# Shaping a minibinder against a family 98 carbohydrate-binding module protein

The target is an Actinomyces protein containing a putative carbohydrate-binding module of glycosyl hydrolase family 98, and the sequence shown may be just one domain.

Target sequence: MKEDLYNVATTSKKKGIGARLRDSDGIEAELRLENRFHKLTFNAGQDNNSASSDLTLRVEIYKDGKSDQFVDILFNEIKPIEVDVTNVNALKIDLAPFNQNGNKYNGHASLTGVMFDMRLE

Starting minibinder, 90 residues: GLKFPFPLALLLLKKNGEYFIVLVPQSNPPRSEEEGARVEENLVRELRRIIREDPSQRESLLRQLERLKEEYPEGREMFERVIERVRRIQ

The two are predicted to dock like this:
Amino acid sequence: MKEDLYNVATTSKKKGIGARLRDSDGIEAELRLENRFHKLTFNAGQDNNSASSDLTLRVEIYKDGKSDQFVDILFNEIKPIEVDVTNVNALKIDLAPFNQNGNKYNGHASLTGVMFDMRLE
Amino acid sequence: GLKFPFPLALLLLKKNGEYFIVLVPQSNPPRSEEEGARVEENLVRELRRIIREDPSQRESLLRQLERLKEEYPEGREMFERVIERVRRIQ
Repeated sequence: MKEDLYNVATTSKKKGIGARLRDSDGIEAELRLENRFHKLTFNAGQDNNSASSDLTLRVEIYKDGKSDQFVDILFNEIKPIEVDVTNVNALKIDLAPFNQNGNKYNGHASLTGVMFDMRLE
Repeated sequence: GLKFPFPLALLLLKKNGEYFIVLVPQSNPPRSEEEGARVEENLVRELRRIIREDPSQRESLLRQLERLKEEYPEGREMFERVIERVRRIQ
């Protein structure tokens, strides 16, 4: 899977950040917010070309190095994620594949996690 | 040229040790040239840190800045300044 960073144009088009999550390879989005914002919102899901439809995409949020929340997303789901980033200097978003039993998947998966419609307020 | 505020936040995304510049819509853009200059300075500071740690990323970051300059003409002057500063990082 090509890992492309997209410049976001609003409303009628979906540009996103996608990463193939293979062999514990993941994406960690490190955002330097510098206390400039109070809210981050985005949608997350699995790309339709993901071949491992029985896996869960976990999106985990870290605020200044501490785990804040996670969201588990099944194949063919899109979930909106809203994060209160008031007084947050650094945010990390970690995308990783999980088994239905809740354990991290460490095998050879063809799962592509996608974040799109990202907005800071 | 484009005045600050610029309606998109400039963020750095890390993937497997490699950095990418991502633009994200923001509802609180810089309201003055002073705020915009601070955003520009912070970006250069972060790029300097990245390049000093791994000089091989300089060319990729420059290519990304050139693409953003062309895609967002309203930010052209800022991107031109950042590009020149990145070229001079030792």

The site centers on a target strand running from Ile27 to Arg32, a following loop bearing Glu34, Arg36 and Phe37, and the target's C-terminal stretch around Leu120. The binder meets it with two strands, a loop and its first helix. All structures here are modeled, so read every effect on binding as a prediction rather than a measurement.

Each mutant is made from the best design so far, called the parent, and compared with it. Target residues are labeled as such, and all others belong to the binder.

## The first strand

If alanine 9 to leucine, lysine 15 to leucine and leucine 68 to glutamine are introduced together, predicted binding weakens sharply. In the parent, Ala9 grazes target Phe37 and Leu120, Lys15 rests on target Ala19 and Ile27, and Leu68, in the second helix, has no lasting partner on the target. The mutant cannot be placed reliably, so no single replacement can be blamed.

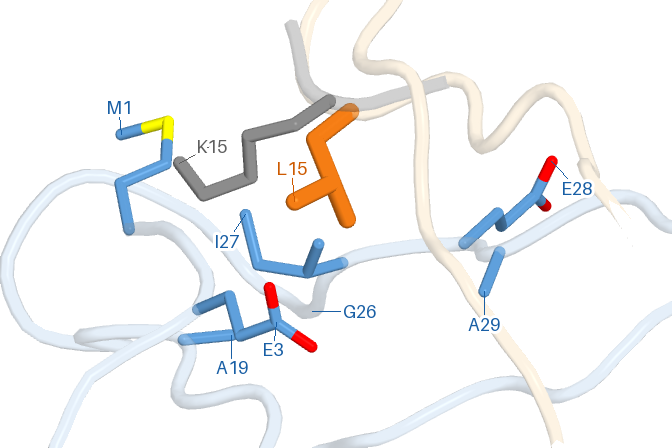
Lysine 15 to leucine near target Ala19 and Ile27, with the old side chain gray, the new one orange and target residues blue. Each close-up shows one of several predicted models, with close polar atoms joined by dashes; the text follows the consensus of the predictions, so the two can differ.

Swapping in alanine 9 to glutamine alone is predicted to make a much stronger binder. The longer side chain packs against target Phe37 and Leu120 and hydrogen bonds to target Arg36 and the backbone of target Arg32. Glutamine probably suits this mixed surface because it carries a polar amide on a nonpolar stem. Leu11 also gains packing on target Ala29 and Met118, while Ser27, Asn42 and Glu46 lose some of theirs. This mutant becomes the parent.

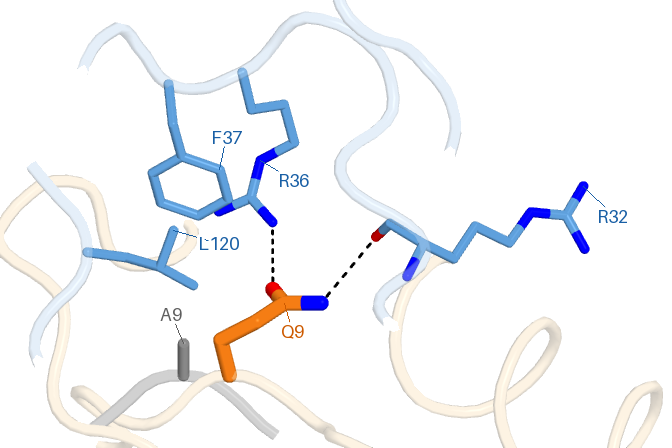
Alanine 9 to glutamine among target Arg32, Arg36, Phe37 and Leu120.

Glutamine 9 to alanine with leucine 11 to isoleucine appears to impair modeled binding severely. Ala9 gives up the glutamine's hydrogen bonds and most of its packing. Ile11, branched closer to the backbone, still reaches target Leu31 but loses target Ala29 and Met118. The reversal at position 9 could explain the drop by itself, leaving isoleucine's share uncertain.

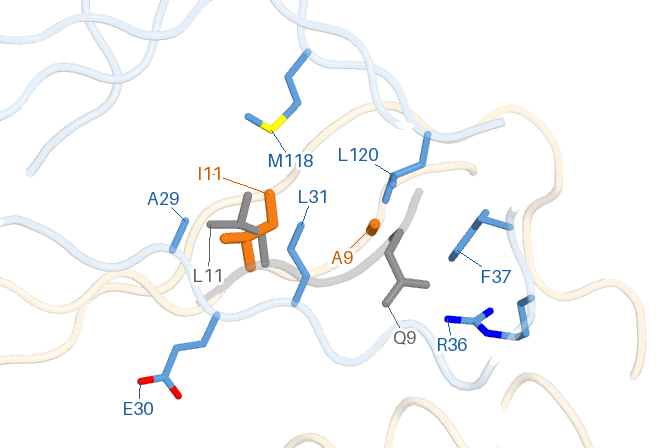
Leucine 11 to isoleucine and glutamine 9 to alanine, with target Leu31, Arg36 and Met118.

Under leucine 12 to arginine, leucine 13 to proline and isoleucine 21 to proline, predicted affinity falls steeply. The parent's Leu12 pairs its backbone with target Glu30, Leu13 lies against target Ile17 and Ala29, and Ile21 makes no consistent target contact. No dependable arrangement emerges for the mutant. Proline lacks the backbone NH used in strand pairing, so placing one in each strand plausibly disrupts the sheet.

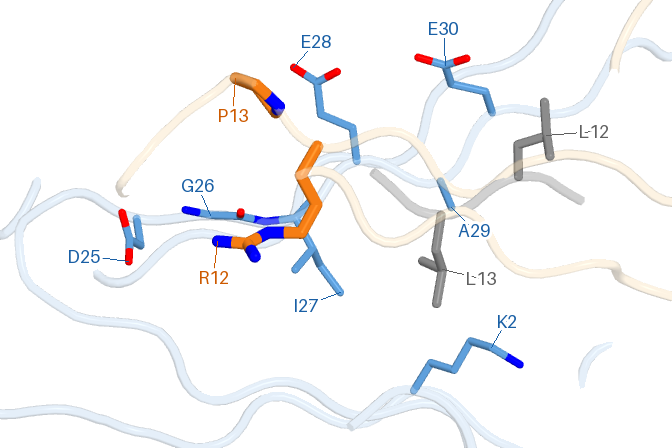
Leucine 13 to proline and leucine 12 to arginine, laid onto the parent's pose beside target Glu28, Ala29 and Glu30.

## The first helix and the strands beside it

If phenylalanine 20 to lysine and valine 39 to isoleucine are introduced, binding is expected to improve. Neither original residue steadily engages the target. Now Lys20, on the second strand, lies against target Met1, and Ile39 reaches from the helix to target Arg36. Either added contact may help, as may the loss of a close approach between Glu71 and the similarly charged target Glu3. Both replacements are carried forward.

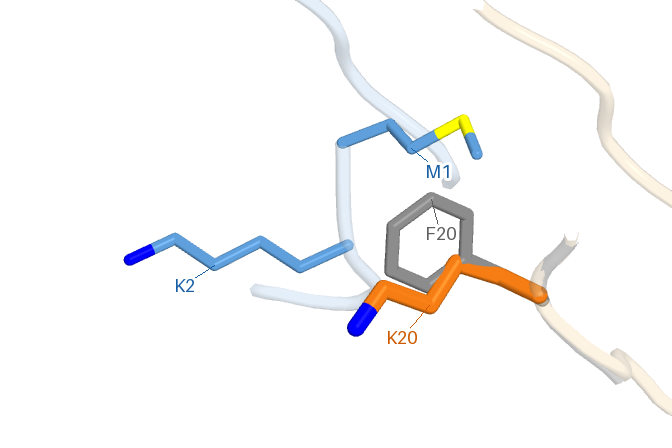
Phenylalanine 20 to lysine beside target Met1 and Lys2.

Swapping in leucine 10 to tyrosine, glutamate 18 to arginine and asparagine 42 to valine gives a stronger predicted binder. Positions 10 and 18 only brush the target, before and after. Val42 gives up a hydrogen bond to target Glu34 but packs against both it and target Arg32, while Arg45 gains a salt bridge to that glutamate. These gains may outweigh Gln9 losing its bond to the target Arg32 backbone and Leu11 leaving target Ala29. The replacements cannot be credited separately, and all three enter the new parent.

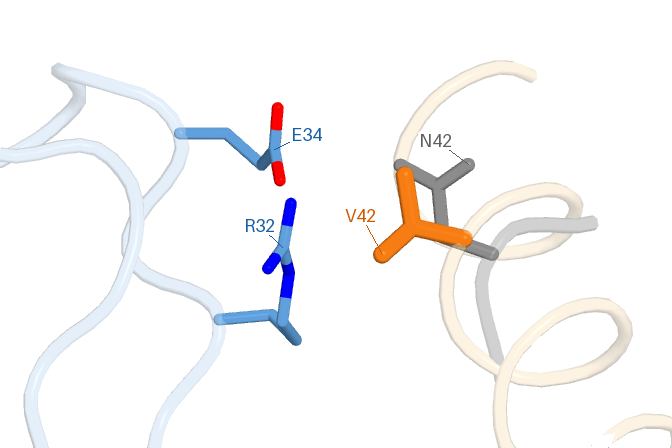
Asparagine 42 to valine beside target Arg32 and Glu34.

Combining glutamine 9 to alanine, isoleucine 39 to valine and valine 42 to asparagine appears to impair computed binding greatly. Asn42 recovers its hydrogen bond to target Glu34, but target Arg36 loses its bonds to Gln9 and Asn28 and most of its packing with position 39. A looser hold on this target loop is the likely cost.

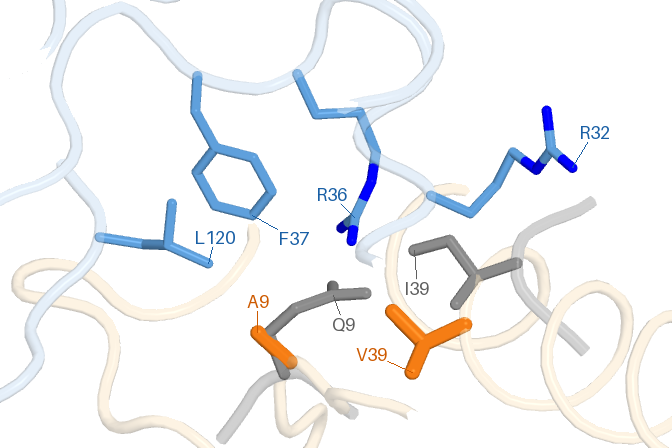
Glutamine 9 to alanine and isoleucine 39 to valine, with target Arg36, Phe37 and Leu120.

Under glutamine 9 to leucine and glutamate 46 to glycine, expected affinity drops far below the parent's. The mutant has no trustworthy placement, so only chemistry can suggest why. Leucine cannot reproduce glutamine's hydrogen bond to target Arg36, while glycine removes the side chain resting on target Arg32 and may destabilize the helix.

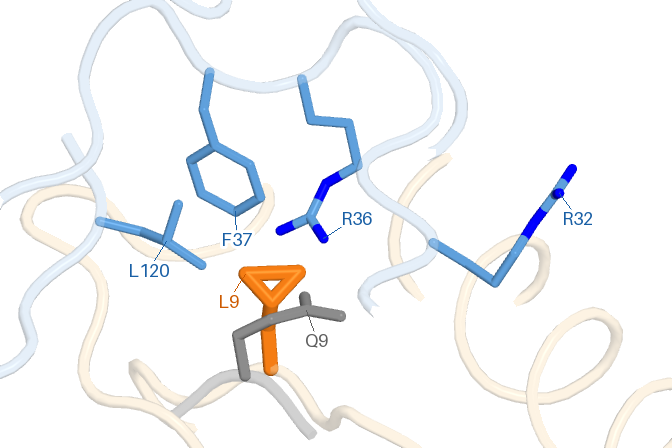
Glutamine 9 to leucine, laid onto the parent's pose near target Arg36, Phe37 and Leu120.

If lysine 20 to isoleucine, proline 25 to isoleucine and glutamate 46 to glutamine are introduced, predicted binding weakens greatly. Their own contacts do not explain it: they still meet target Met1, Leu120 and Arg32, respectively, and Gln46 even removes a like charge near target Glu30. However, Asn28 lets go of target Arg36 and Phe37, so the rigid proline may help position the loop that follows it.

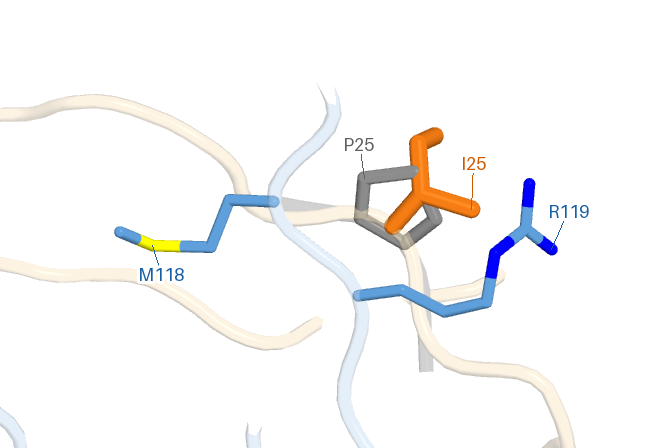
Proline 25 to isoleucine beside target Met118 and Arg119.

## The paired strand edges

Swapping in leucine 12 to arginine, lysine 15 to leucine and tyrosine 19 to asparagine leaves a far weaker predicted binder. In the parent, Leu12 bonds to the backbone of target Glu30, Lys15 rests on target Met1, and Tyr19 lightly touches both target residues. The mutant's position is too uncertain to reveal which change matters.

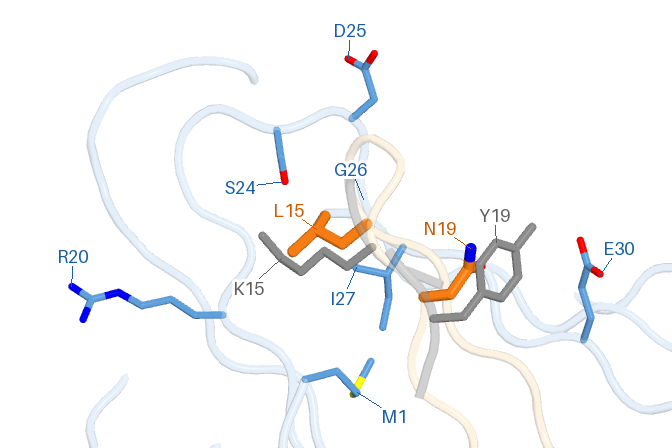
Lysine 15 to leucine and tyrosine 19 to asparagine, with target Met1, Ile27 and Glu30.

Leucine 12 to arginine with leucine 13 to proline appears to impair modeled binding severely. Arg12 forms a salt bridge with target Glu30, but the backbone bond there disappears. Pro13 loses the leucine's packing on target Met1, Ile17, Ile27 and Ala29. The binder shifts, and Gln9 parts from target Arg36, Phe37 and Leu120. A new charge pair seems a poor exchange for strand pairing and nonpolar packing.

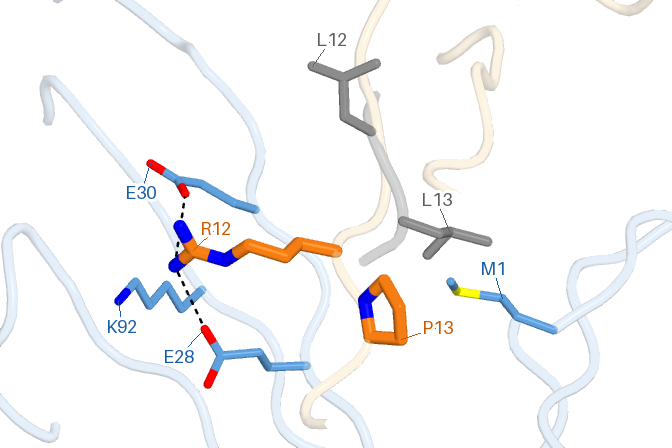
Leucine 13 to proline and leucine 12 to arginine near target Met1, Glu28 and Glu30, with the parent laid onto the new pose.

Under leucine 13 to arginine, arginine 18 to tyrosine and proline 25 to tryptophan, computed affinity goes down sharply. The binder docks differently, with Tyr18 against target Arg119 and Glu121. Arg13 leaves the nonpolar patch that leucine covers, and Trp25 loses the backbone bond to target Leu120. The cost of burying a charge at position 13 may contribute to the move.

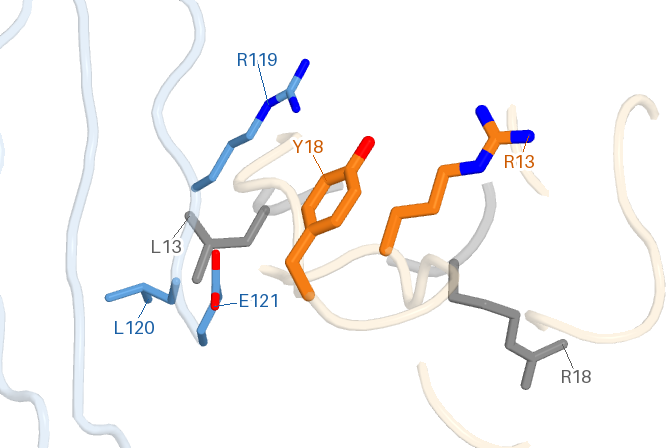
Leucine 13 to arginine and arginine 18 to tyrosine, with target Arg119, Leu120 and Glu121 and the parent laid onto the new pose.

## The binder's loop and the surrounding surface

If valine 22 to methionine, glutamate 35 to arginine and arginine 49 to lysine are introduced, binding is predicted to weaken greatly. Met22 keeps valine's contact with target Ile17, but the helix loses the salt bridges from Glu35 to target Arg36 and from Arg49 to target Glu30. Asn28 also detaches from the target loop. Poorer charge matching is a plausible contributor.

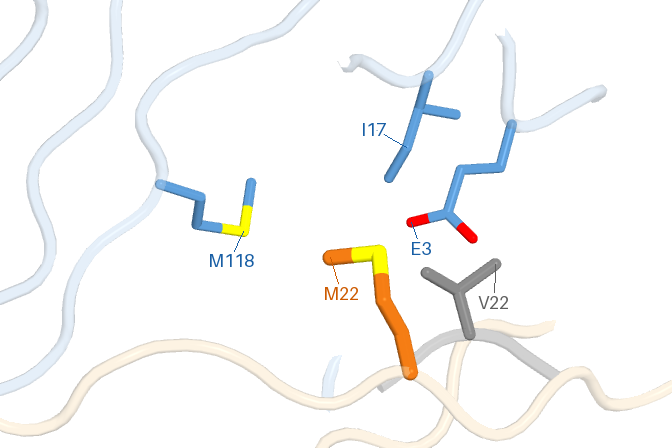
Valine 22 to methionine among target Glu3, Ile17 and Met118.

Swapping in serine 27 to leucine alone is expected to leave a much weaker binder. This loop residue retains its backbone bond to target Leu120 and adds packing on target Arg119 and Glu121. Its neighbor Asn28, however, loses its hydrogen bonds to target Arg36 and its contact with target Phe37. The larger side chain seems to gain its contacts at the expense of more valuable ones.

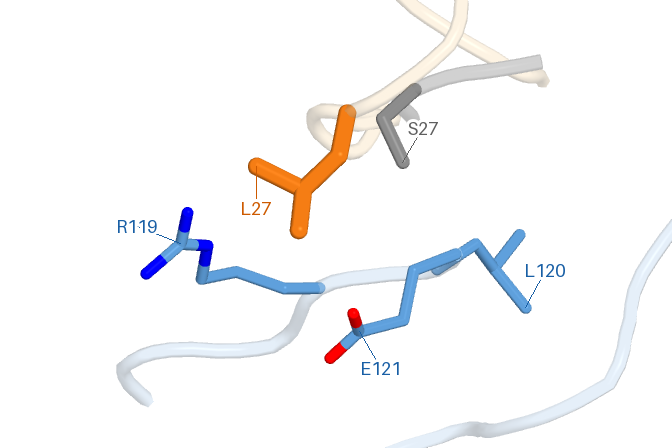
Serine 27 to leucine beside target Arg119, Leu120 and Glu121.

Lysine 15 to tyrosine with serine 27 to aspartate appears to impair predicted binding. The binder adopts another orientation, in which position 15 no longer rests on target Met1 and position 27 no longer pairs with target Leu120. Aspartate might be repelled by target Glu121, although this mutant cannot separate the two replacements.

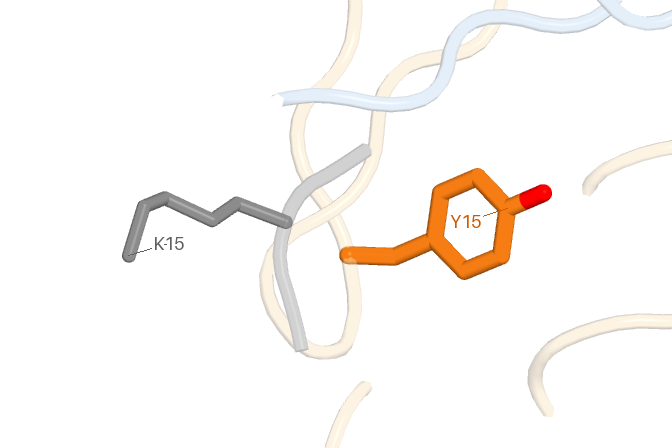
Lysine 15 to tyrosine, with the parent laid onto the new pose and no target residue close enough to draw.

Under valine 42 to tryptophan, modeled affinity holds about steady. The large ring keeps the helix's packing on target Arg32 and Glu34 and extends to target Arg36, while Arg45 loses its salt bridge to target Glu34. Gain and loss may roughly cancel, and the parent keeps its valine.

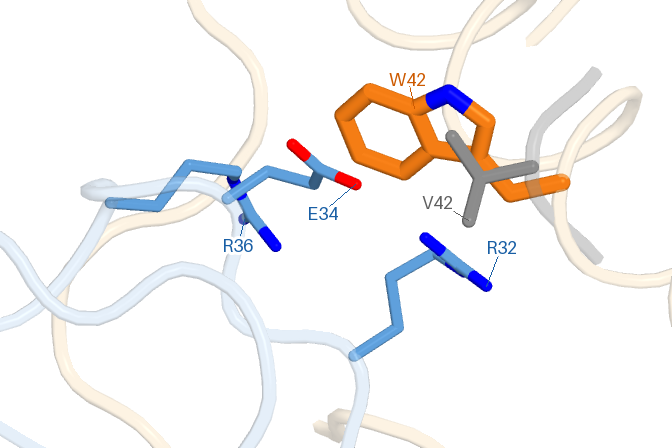
Valine 42 to tryptophan beside target Arg32, Glu34 and Arg36.

If lysine 14 to tyrosine, lysine 15 to asparagine and glutamine 26 to alanine are introduced, computed binding weakens steeply. Tyr14 preserves the backbone pairing with target Glu28, and Asn15 stays on target Met1 while adding a bond to the backbone of target Gly26. But Ala26 keeps only target Phe37, losing target Leu120, and both Val42 and Arg45 release target Glu34. These losses presumably outweigh the gains, which include a salt bridge from Glu46 to target Arg32.

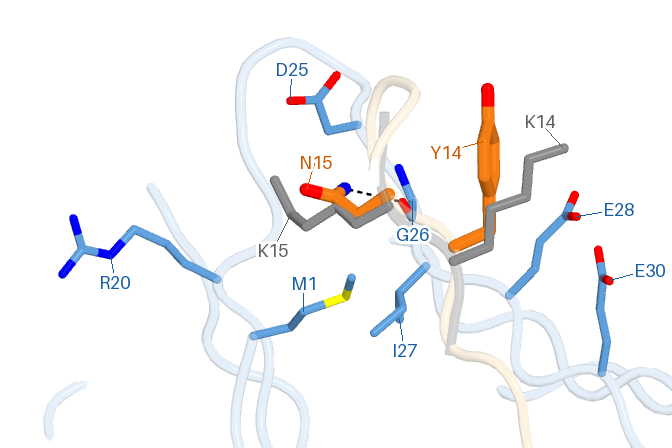
Lysine 15 to asparagine and lysine 14 to tyrosine, with target Met1, Gly26 and Glu28.

Swapping in valine 24 to methionine leaves a weaker predicted binder. Valine, on the second strand, touches target Met118, and methionine also reaches target Leu31 and Leu120. Yet Gln9 loses its bond to target Arg36, Pro25 its backbone bond to target Leu120, and Gln26 its packing on target Phe37. The longer side chain probably crowds its neighbors out of place.

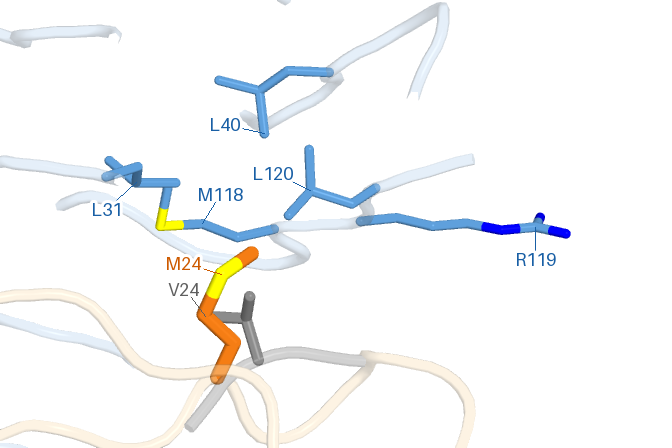
Valine 24 to methionine among target Leu31, Met118 and Leu120.

## The whole interface

The best design combines alanine 9 to glutamine, leucine 10 to tyrosine, glutamate 18 to arginine, phenylalanine 20 to lysine, valine 39 to isoleucine and asparagine 42 to valine. It is predicted to bind far better than the starting design, and its interface is modeled with confidence.

Final sequence: GLKFPFPLQYLLLKKNGRYKIVLVPQSNPPRSEEEGARIEEVLVRELRRIIREDPSQRESLLRQLERLKEEYPEGREMFERVIERVRRIQ

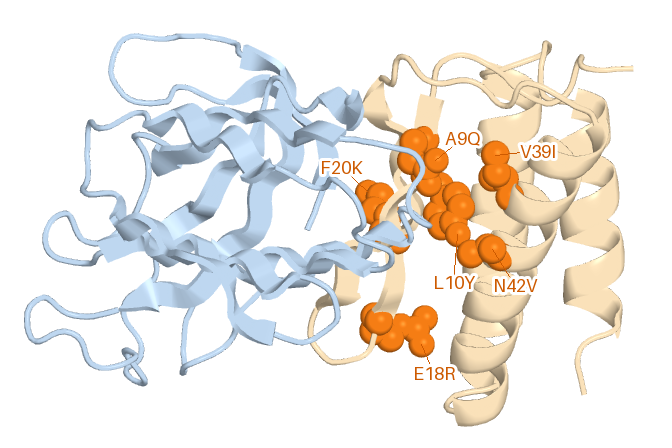
The final complex, with the target pale blue, the binder pale orange and side chains that differ from the start as orange spheres.

The predictions most clearly favor glutamine at position 9, where it can hydrogen bond to target Arg36 while packing on target Phe37 and Leu120. They also favor intact backbone pairing, from positions 12 and 14 to target Glu30 and Glu28, and from Pro25 and Ser27 to target Leu120. Leucines at 11 and 13 and compact valines at 22 and 24 supply the nonpolar packing.

Along the helix, the favored pattern is nonpolar side chains at 39 and 42, with room for tryptophan at 42 but no clear benefit. Around them, Glu35, Arg45 and Arg49 complement the charges of target Arg36, Glu34 and Glu30.

The predictions argue against extra bulk at 24 and 27 and, from combined replacements only, against new prolines within the strands or a charge at 13. Added contacts are a poor guide on their own: every mutant seen to give up the hold of Asn28 on target Arg36 and Phe37 is predicted to bind far more weakly, whatever it gains elsewhere.